# Substitutions in a nanobody against a bacterial BolA family transcriptional regulator

Target sequence: MTFGEIRERIERELGEGTKAHIEGMPGVTADHVQGLIVSPQFEGKTMIACHRMVMQLFNTEIASNELHAFTFKTFTPEQYEQQFQQISVPGKG

Starting nanobody: QVQLQESGGGLVQSGGSLRLSCAASRNDFSIGAAGWYRQAPGNQRELVASIGLVGRADYVDSVKGRFTISRDIAENTVYLQMNSLNPEDTAVYYCKGHLFTFSDSAAYWGKGTQVTVSS

The predicted pose of the binder on its target:
Amino acid sequence: MTFGEIRERIERELGEGTKAHIEGMPGVTADHVQGLIVSPQFEGKTMIACHRMVMQLFNTEIASNELHAFTFKTFTPEQYEQQFQQISVPGKG
Amino acid sequence: QVQLQESGGGLVQSGGSLRLSCAASRNDFSIGAAGWYRQAPGNQRELVASIGLVGRADYVDSVKGRFTISRDIAENTVYLQMNSLNPEDTAVYYCKGHLFTFSDSAAYWGKGTQVTVSS
């Protein structure tokens, strides 16, 4: 699977407000995939439950070993904002 | 326009240490997966160390145990701690990293920082 295909499936299947960043690791083969996934669907869920929600989208590819090295972190939108603070505030440098 | 900027290079004696930094030029971009590369005169640029989006680090054999890559999300900076330097480590060191916002991501190179290790 391409990184774009992985991203698109996650964003489609986890629903509105979901955003995924899917990247490779420099110097490692393209089948070593890492993700940062933000979704309102993670609200109120354990880390293990969130992980399963994502992994189940790829059961076929995991079974066929098309996707065998996929590591990711899950965030609610609130957790993402607290961790990364991505929006610039007018009037601050 | 967002860019990556390296710092911390310089001249150091064999056995010495340096810490390189690689920072995004804008605070609305975060550094994800990144790598340090080096290029000695007459050679191709080669990967030295890498760190993944979720923090896993990897190293080429020639630097294992001597170099440490890390990322500080709060400082939005990737570091390369270089210990036990020898003259063969002399090169221009480049940072390459993915910079992302909530909605966007692309890869960028820094402009490089010179590391020179004397006798």
């Amino acid at each position: 699977m391409t990184f774009g295909e992985i991203r698109e499936r996650i964003e489609r299947e986890l629903g509105e407000g979901t955003k995924a960043h899917i990247e490779g690791m420099p110097g490692v083969t393209a089948d070593h995939v890492q993700g940062l996934i933000v979704s309102p669907q993670f609200e109120g869920k354990t880390m293990i439950a969130c992980h399963r929600m994502v992994m189940q989208l790829f059961n076929t590819e995991i079974a066929s070993n098309e996707l065998h090295a996929f590591t990711f972190k899950t965030f609610t939108p609130e957790q993402y904002e607290q961790q990364f603070q991505q929006i610039s505030v007018p009037g601050k440098g | 326009q967002v860019q990556l900027q390296e710092s911390g290079g310089g001249l150091v004696q064999s056995g010495g240490s340096l810490r390189l930094s690689c920072a995004a030029s804008r605070n609305d971009f975060s550094i994800g997966a990144a790598g340090w590369y080096r290029q000695a005169p007459g050679n191709q640029r080669e990967l030295v160390a890498s760190i993944g989006l979720v923090g896993r680090a990897d190293y080429v054999d020639s630097v294992k145990g001597r170099f440490t890559i890390s990322r500080d999300i709060a400082e939005n900076t990737v570091y390369l701690q270089m210990n036990s330097l020898n003259p063969e480590d002399t090169a221009v060191y480049y940072c390459k990293g993915h910079l992302f916002t909530f909605s966007d991501s692309a890869a960028y190179w820094g402009k490089g920082t010179q590391v020179t290790v004397s006798s």

The site on this BolA family protein spans strands carrying His21, Glu23, Gln34 and Thr71 to Lys73, a loop with Met25 and Pro26, and a helix with Tyr80 and Phe84. Numbering runs sequentially along each chain, not by an antibody scheme.

All structures and outcomes here are computed, not measured, and real binding may differ. Each step alters the binder and is compared with the reference, the best design so far.

## Step 1: F102W

In CDR3, Phe102 rests against the target's Lys19, Val38 and Tyr80. True or false: F102W would boost predicted affinity.

False; it stays about level, and the reference stands. Tryptophan adds contacts with target Ala20 and Ser88 to Pro90, but CDR3 loses its backbone hydrogen bonds to target Lys19 and His21. Gains and losses may cancel.

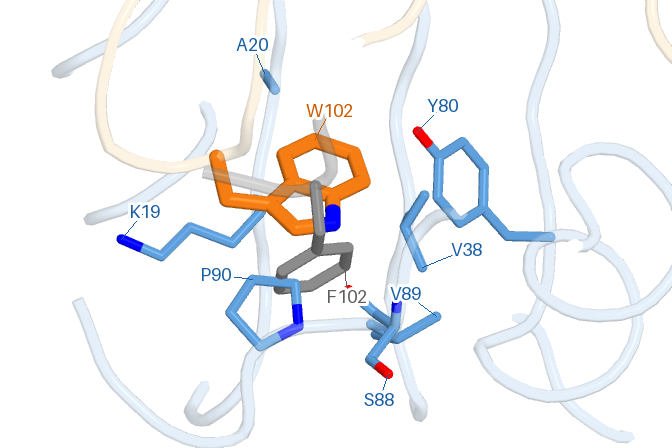
F102W near target Lys19, Val38 and Tyr80, with the old side chain gray, the new one orange and target residues blue. Here and below, any dashes link polar atoms that lie close in one sampled model; some don't hold up in repeat predictions, and the text doesn't count them.

## Step 2: D28L + G32E + S50T

In CDR1, Asp28 and Gly32 graze target Gln86 and Glu23, respectively, while CDR2's Ser50 hydrogen-bonds to the backbone of target Pro26. What happens to affinity when all three are replaced?

Predicted affinity falls. No reliable binding mode emerges, though repulsion between the new glutamate and target Glu23 could contribute.

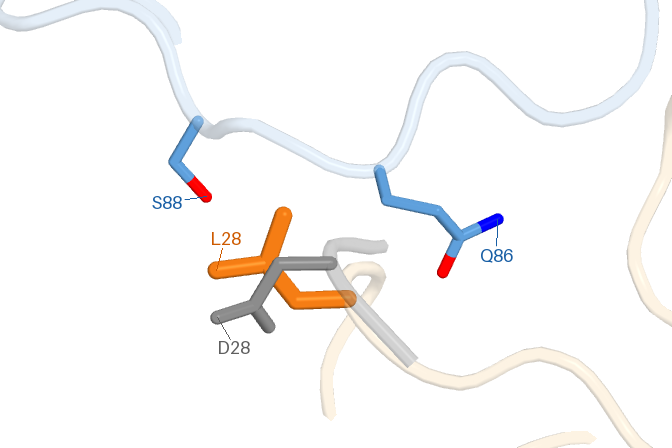
D28L overlaid on the reference pose, near target Gln86 and Ser88.

## Step 3: S30G

Ser30 in CDR1 hydrogen-bonds to target Gln86. Say whether S30G raises binding.

It doesn't; it lowers predicted binding and leaves the binder's placement uncertain. Glycine offers no polar side chain and may loosen the loop.

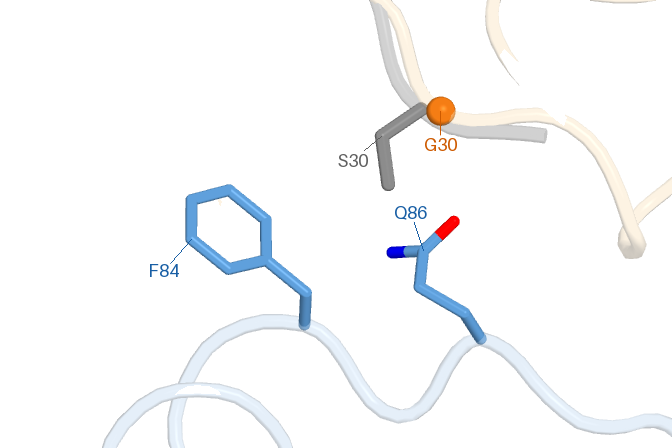
S30G overlaid on the reference pose, near target Phe84 and Gln86.

## Step 4: G52S

Gly52 in CDR2 brushes target Met25 and Gln34. Is it true that G52S would leave binding unaffected?

No, binding is expected to drop, and the complex cannot be modelled with confidence. This position may lack room for a side chain or need glycine's backbone freedom.

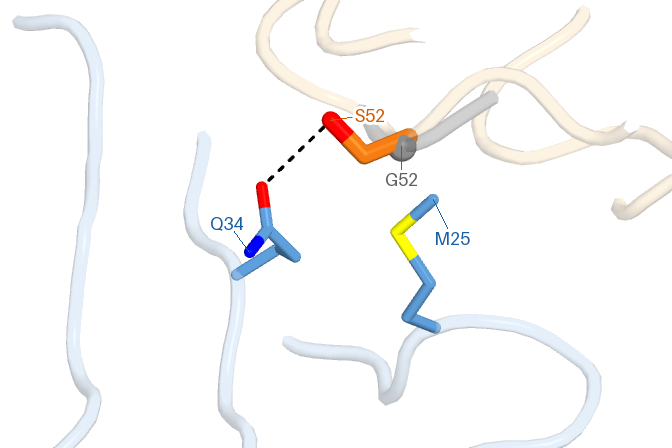
G52S beside target Met25 and Gln34.

## Step 5: T101N

Thr101 in CDR3 makes a backbone hydrogen bond with target His21. True or false: T101N would boost affinity.

True, predicted affinity goes up, and T101N enters the reference. Asn101 has no lasting target contact, and CDR3's backbone bonds to target Lys19 and His21 disappear. However, binder Phe102 now packs against target Ala20 and His21, and binder Ala33 against target Pro26, suggesting an indirect benefit as the loops resettle.

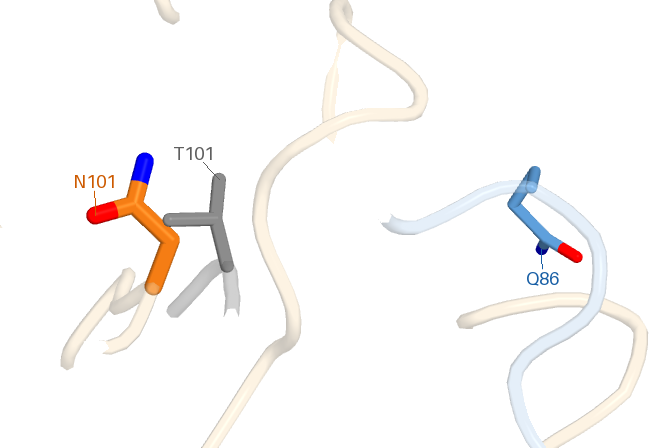
T101N with target Gln86.

## Step 6: S30N + S103Y

Binder Ser30 now skims target Tyr80, Phe84 and Ile87, and CDR3's Ser103 has no consistent partner. What does this pair do to affinity?

Computed affinity falls. Asn30 hydrogen-bonds to target Tyr80 and Tyr103 leans on target Val89, added contacts that do not explain the decline.

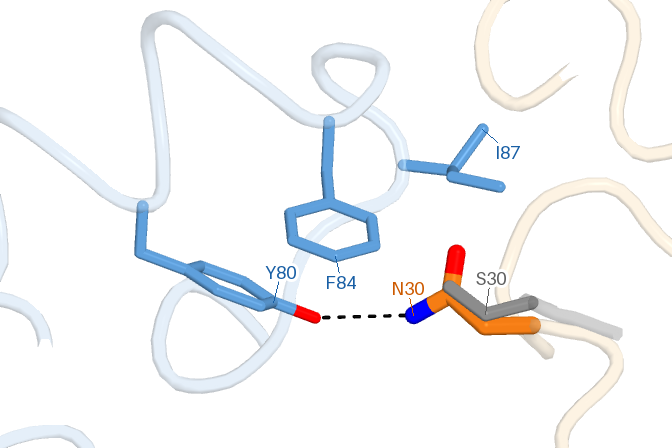
S30N among target Tyr80, Phe84 and Ile87.

## Step 7: V54I + F102V

CDR2's Val54 sits against target Gln34, Phe72 and Lys73, while binder Phe102 covers a patch including target Leu36, Val38 and Tyr80. Say whether these substitutions raise binding.

They don't; predicted binding falls sharply, with no dependable placement. Valine at 102 is probably too small for that patch, but V54I may share the blame.

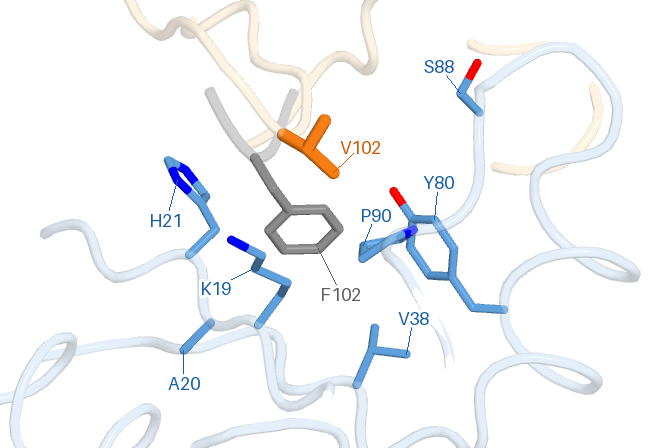
F102V overlaid on the reference pose, near target Lys19, Val38 and Tyr80.

## Step 8: S30N

Binder Ser30 still only brushes target Tyr80, Phe84 and Ile87. Is it true that S30N alone would leave binding unaffected?

Yes, predicted binding is essentially unchanged, so the reference keeps serine. Asn30 bonds to target Tyr80 and meets Phe84 without evident benefit. This points to S103Y as the liability in step 6, at least alongside Asn30.

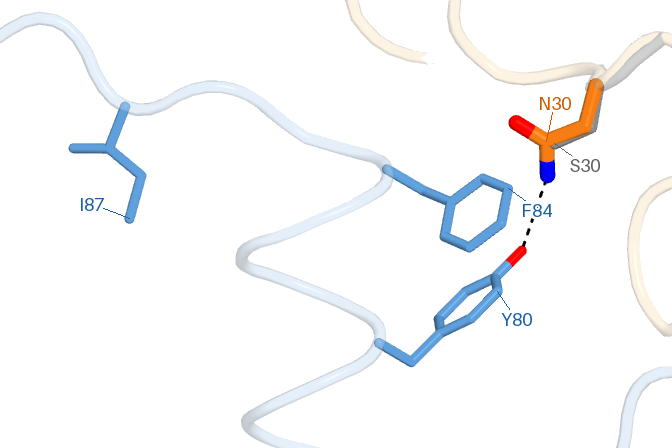
S30N beside target Tyr80, Phe84 and Ile87.

## Step 9: F100Y + S105D

In CDR3, Phe100 lies against target His21, which binder Ser105 just reaches. True or false: this pair would boost affinity.

True, modelled affinity rises, and both are carried forward. Tyr100 and Asp105 both pack against target His21, and framework Leu47 gains contact with target Gly27. More polar neighbours may suit the histidine, though neither substitution is tested alone.

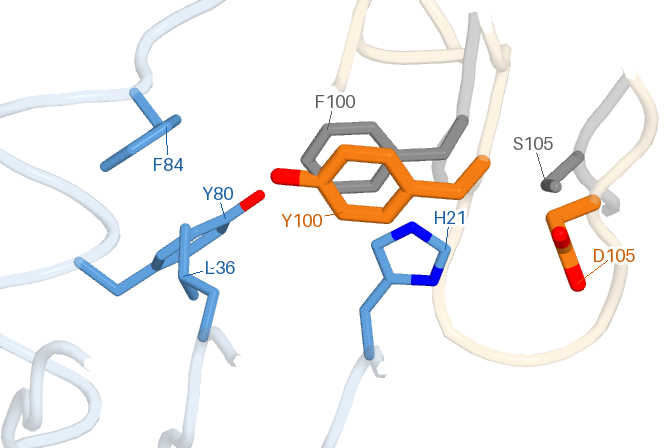
F100Y + S105D with target His21, Leu36, Tyr80 and Phe84.

## Step 10: N27Y + S50V

CDR1's Asn27 touches target Gln86 and hydrogen-bonds to target Ser88, while binder Ser50 rests on target Pro26. What happens to affinity when both change?

Predicted affinity falls steeply, and no trustworthy arrangement is found. Losing the asparagine's bond or crowding the proline with a branched side chain could be responsible.

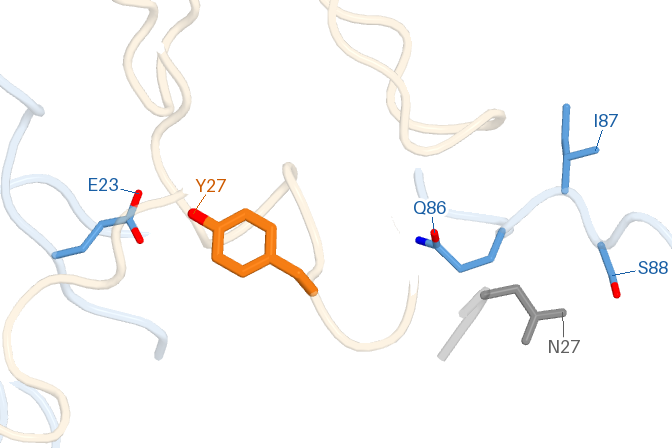
N27Y overlaid on the reference pose, near target Gln86, Ile87 and Ser88.

## Step 11: I51N + V54T + D58S

In CDR2, Ile51 grazes target Met25 and Pro26, Val54 meets target Gln34 and Thr71 to Lys73, and Asp58 contacts target Met25. Say whether this trio raises binding.

It doesn't; expected binding is far weaker, and the geometry is unresolved. Position 51 usually faces a nanobody's core, so asparagine may unsettle CDR2, while threonine may weaken nonpolar packing at 54.

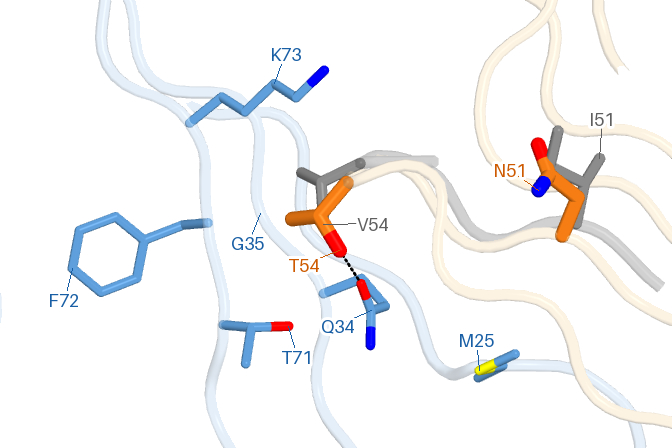
I51N + V54T with target Met25, Gln34 and Phe72.

## Step 12: A33E + S50G + F102Y

CDR1's Ala33 makes a backbone bond to target Glu23 and, like binder Ser50, touches target Pro26. Binder Phe102 covers the patch around target Val38. Is it true that these substitutions would leave binding unaffected?

No, predicted binding drops greatly, without a convincing fit. Placing glutamate beside target Glu23 is one plausible cause, but the three effects cannot be separated.

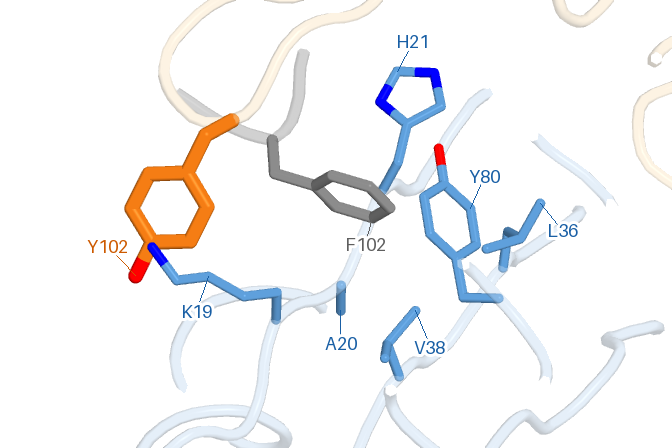
F102Y overlaid on the reference pose, near target Leu36, Val38 and Tyr80.

## Step 13: A33I + S50N

Binder Ala33 and Ser50 both adjoin target Pro26. True or false: these larger side chains would boost affinity.

False; computed affinity goes far down, and the binder finds no clear orientation. Space around the proline may be too tight for them.

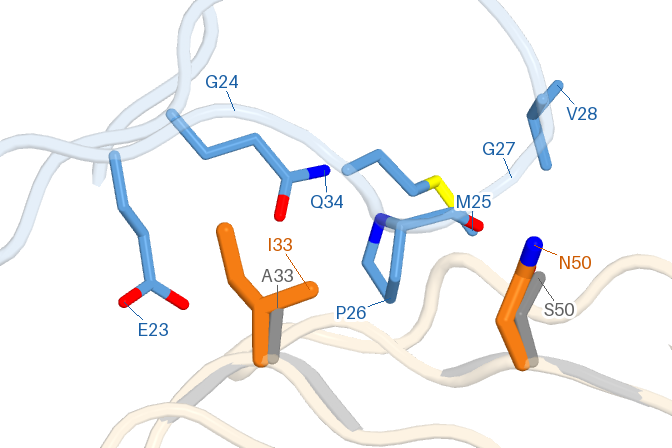
A33I + S50N overlaid on the reference pose, near target Glu23, Met25 and Pro26.

## Step 14: R56L + F102Q

CDR2's Arg56 lies along target Met25, and binder Phe102 contacts target Lys19 to His21, Leu36, Val38 and Tyr80. What happens to affinity with this pair?

Predicted affinity plunges, and the new contacts cannot be trusted. Glutamine probably replaces an aromatic ring poorly on this largely nonpolar patch, although R56L may also matter.

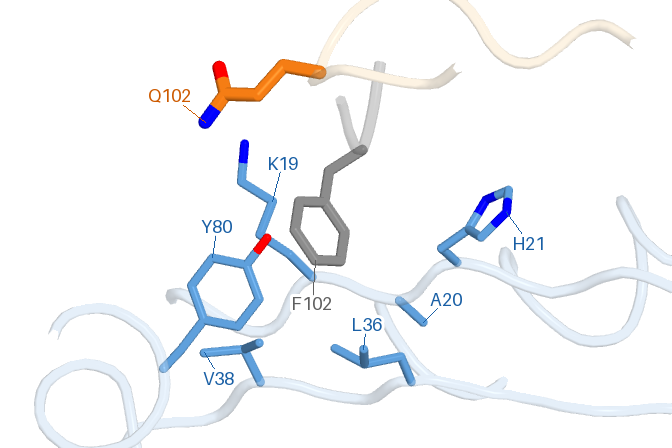
F102Q overlaid on the reference pose, near target Leu36, Val38 and Tyr80.

## Step 15: S30N + H98N

Binder Ser30 lightly touches target Tyr80, and CDR3's His98 packs against target Glu23. Say whether two asparagines raise binding.

They do in the prediction, and both join the reference. Asn30 bonds to target Tyr80 and meets Phe84, while Asn98 adds a hydrogen bond to target Glu23. Since S30N was neutral on an earlier reference, this amide-to-carboxylate bond may explain the gain, alone or together with Asn30.

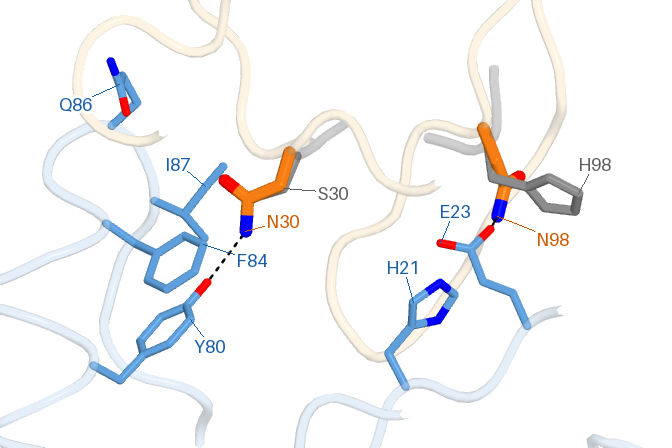
S30N + H98N with target Glu23, Tyr80 and Phe84.

## Step 16: R26M + I51L + R56G

CDR1's Arg26 has no stable target partner, binder Ile51 skims target Met25 and Pro26, and binder Arg56 rests on that methionine. Is it true that this trio would leave binding unaffected?

No, binding is predicted to rise, and all three are kept. The new residues touch the target faintly or not at all, but binder Gly55 gains a backbone bond to target Gln34, so CDR2 may sit better. Binder Asp105 also comes near the like-charged target Glu23. No single substitution can be credited.

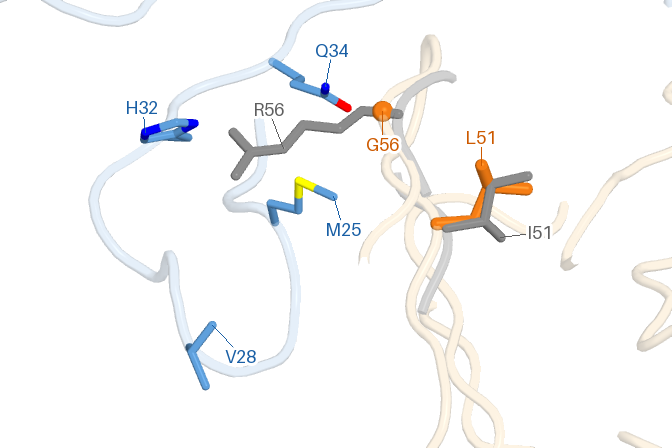
I51L + R56G with target Met25, Val28, His32 and Gln34.

## Step 17: V54I + Y100E

Binder Val54 contacts target Gln34 and Thr71 to Lys73, and binder Tyr100 contacts target His21. True or false: this pair would boost affinity.

False; predicted affinity falls sharply. Both positions keep their partners, and binder Asp105 is no longer close to target Glu23, so the contacts do not explain the loss. Trading a ring for negative charge at 100, or adding bulk at 54, may be costly.

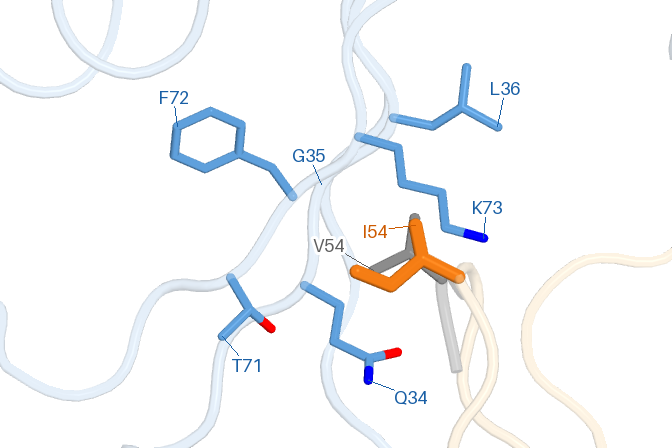
V54I against target Gln34, Thr71, Phe72 and Lys73.

## Step 18: F29S + V54S

CDR1's Phe29 grazes target Gln86, while binder Val54 packs across target Gln34 and Thr71 to Lys73. What happens to affinity when both become serine?

Modelled affinity falls. Ser54 keeps the backbone bond to target Gln34 and adds a hydrogen bond to target Thr71, but packs only against target Phe72. Ser29 just brushes target Ile87. Lost packing, at the interface or within CDR1, may outweigh the new bond.

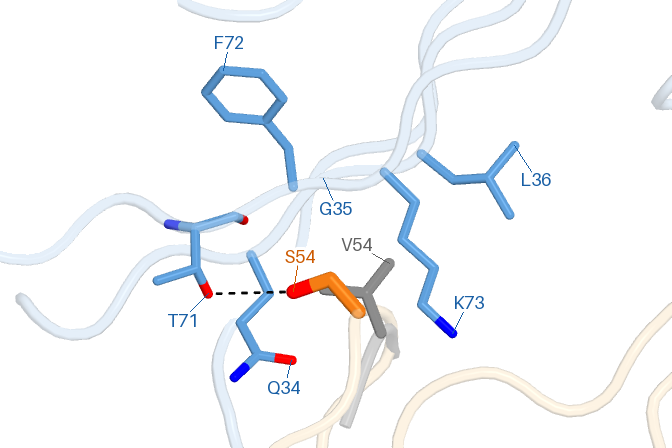
V54S beside target Gln34, Thr71, Phe72 and Lys73.

## Step 19: N30R + L51P + G52D

Binder Asn30 engages target Tyr80 and Phe84, while binder Leu51 and Gly52 skim target Pro26 and Met25, respectively. Say whether these substitutions raise binding.

They don't; predicted binding is much weaker, with no credible docking. Proline and aspartate may distort CDR2, and arginine may fit poorly against the target helix.

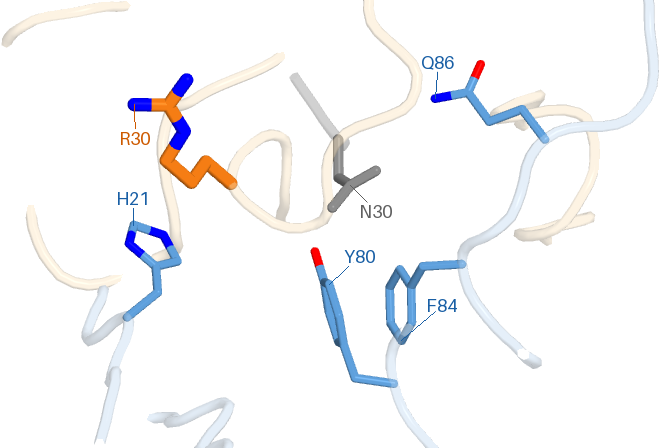
N30R overlaid on the reference pose, near target Tyr80, Phe84 and Gln86.

## T101N + F100Y + S105D + S30N + H98N + R26M + I51L + R56G

The best design is the reference from step 16. It has a confidently modelled interface and is predicted to bind far better than the starting nanobody.

Final sequence: QVQLQESGGGLVQSGGSLRLSCAASMNDFNIGAAGWYRQAPGNQRELVASLGLVGGADYVDSVKGRFTISRDIAENTVYLQMNSLNPEDTAVYYCKGNLYNFSDDAAYWGKGTQVTVSS

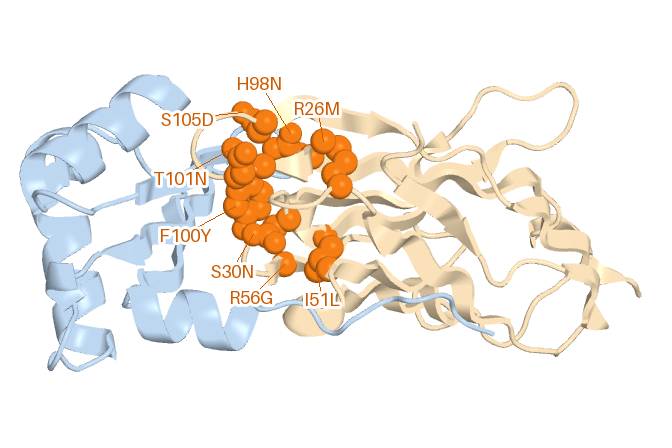
The final complex, with the target pale blue, the binder pale orange and side chains that differ from the start as orange spheres.

## What this target wants from a binder

The predictions favor nonpolar packing across the target's strands. Binder Leu53, never varied, lies over target His21, Glu23 and Gln34 to Leu36, and binder Val54 reaches target Thr71 to Lys73. Both join binder Gly55 in backbone bonds to target Gln34. An aromatic ring at binder position 102 covers the patch around target Val38 and Tyr80, with tryptophan doing no better than phenylalanine.

Around this core, the favored design has small binder residues, Ala33 and Ser50, beside target Pro26. Its polar groups pair binder Asn98 with target Glu23, binder Asn30 with target Tyr80, and binder Tyr100 and Asp105 with target His21. Binder Asn101 appears to help indirectly.

The clearest things to avoid in the binder are glycine at 30 and serine at 52, followed by tyrosine at 103. On evidence from combined substitutions only, the predictions also disfavor bulk at 33 or 50, acidic residues at 32, 33 or 100, asparagine or proline at 51, replacing Val54, and removing the ring at 102.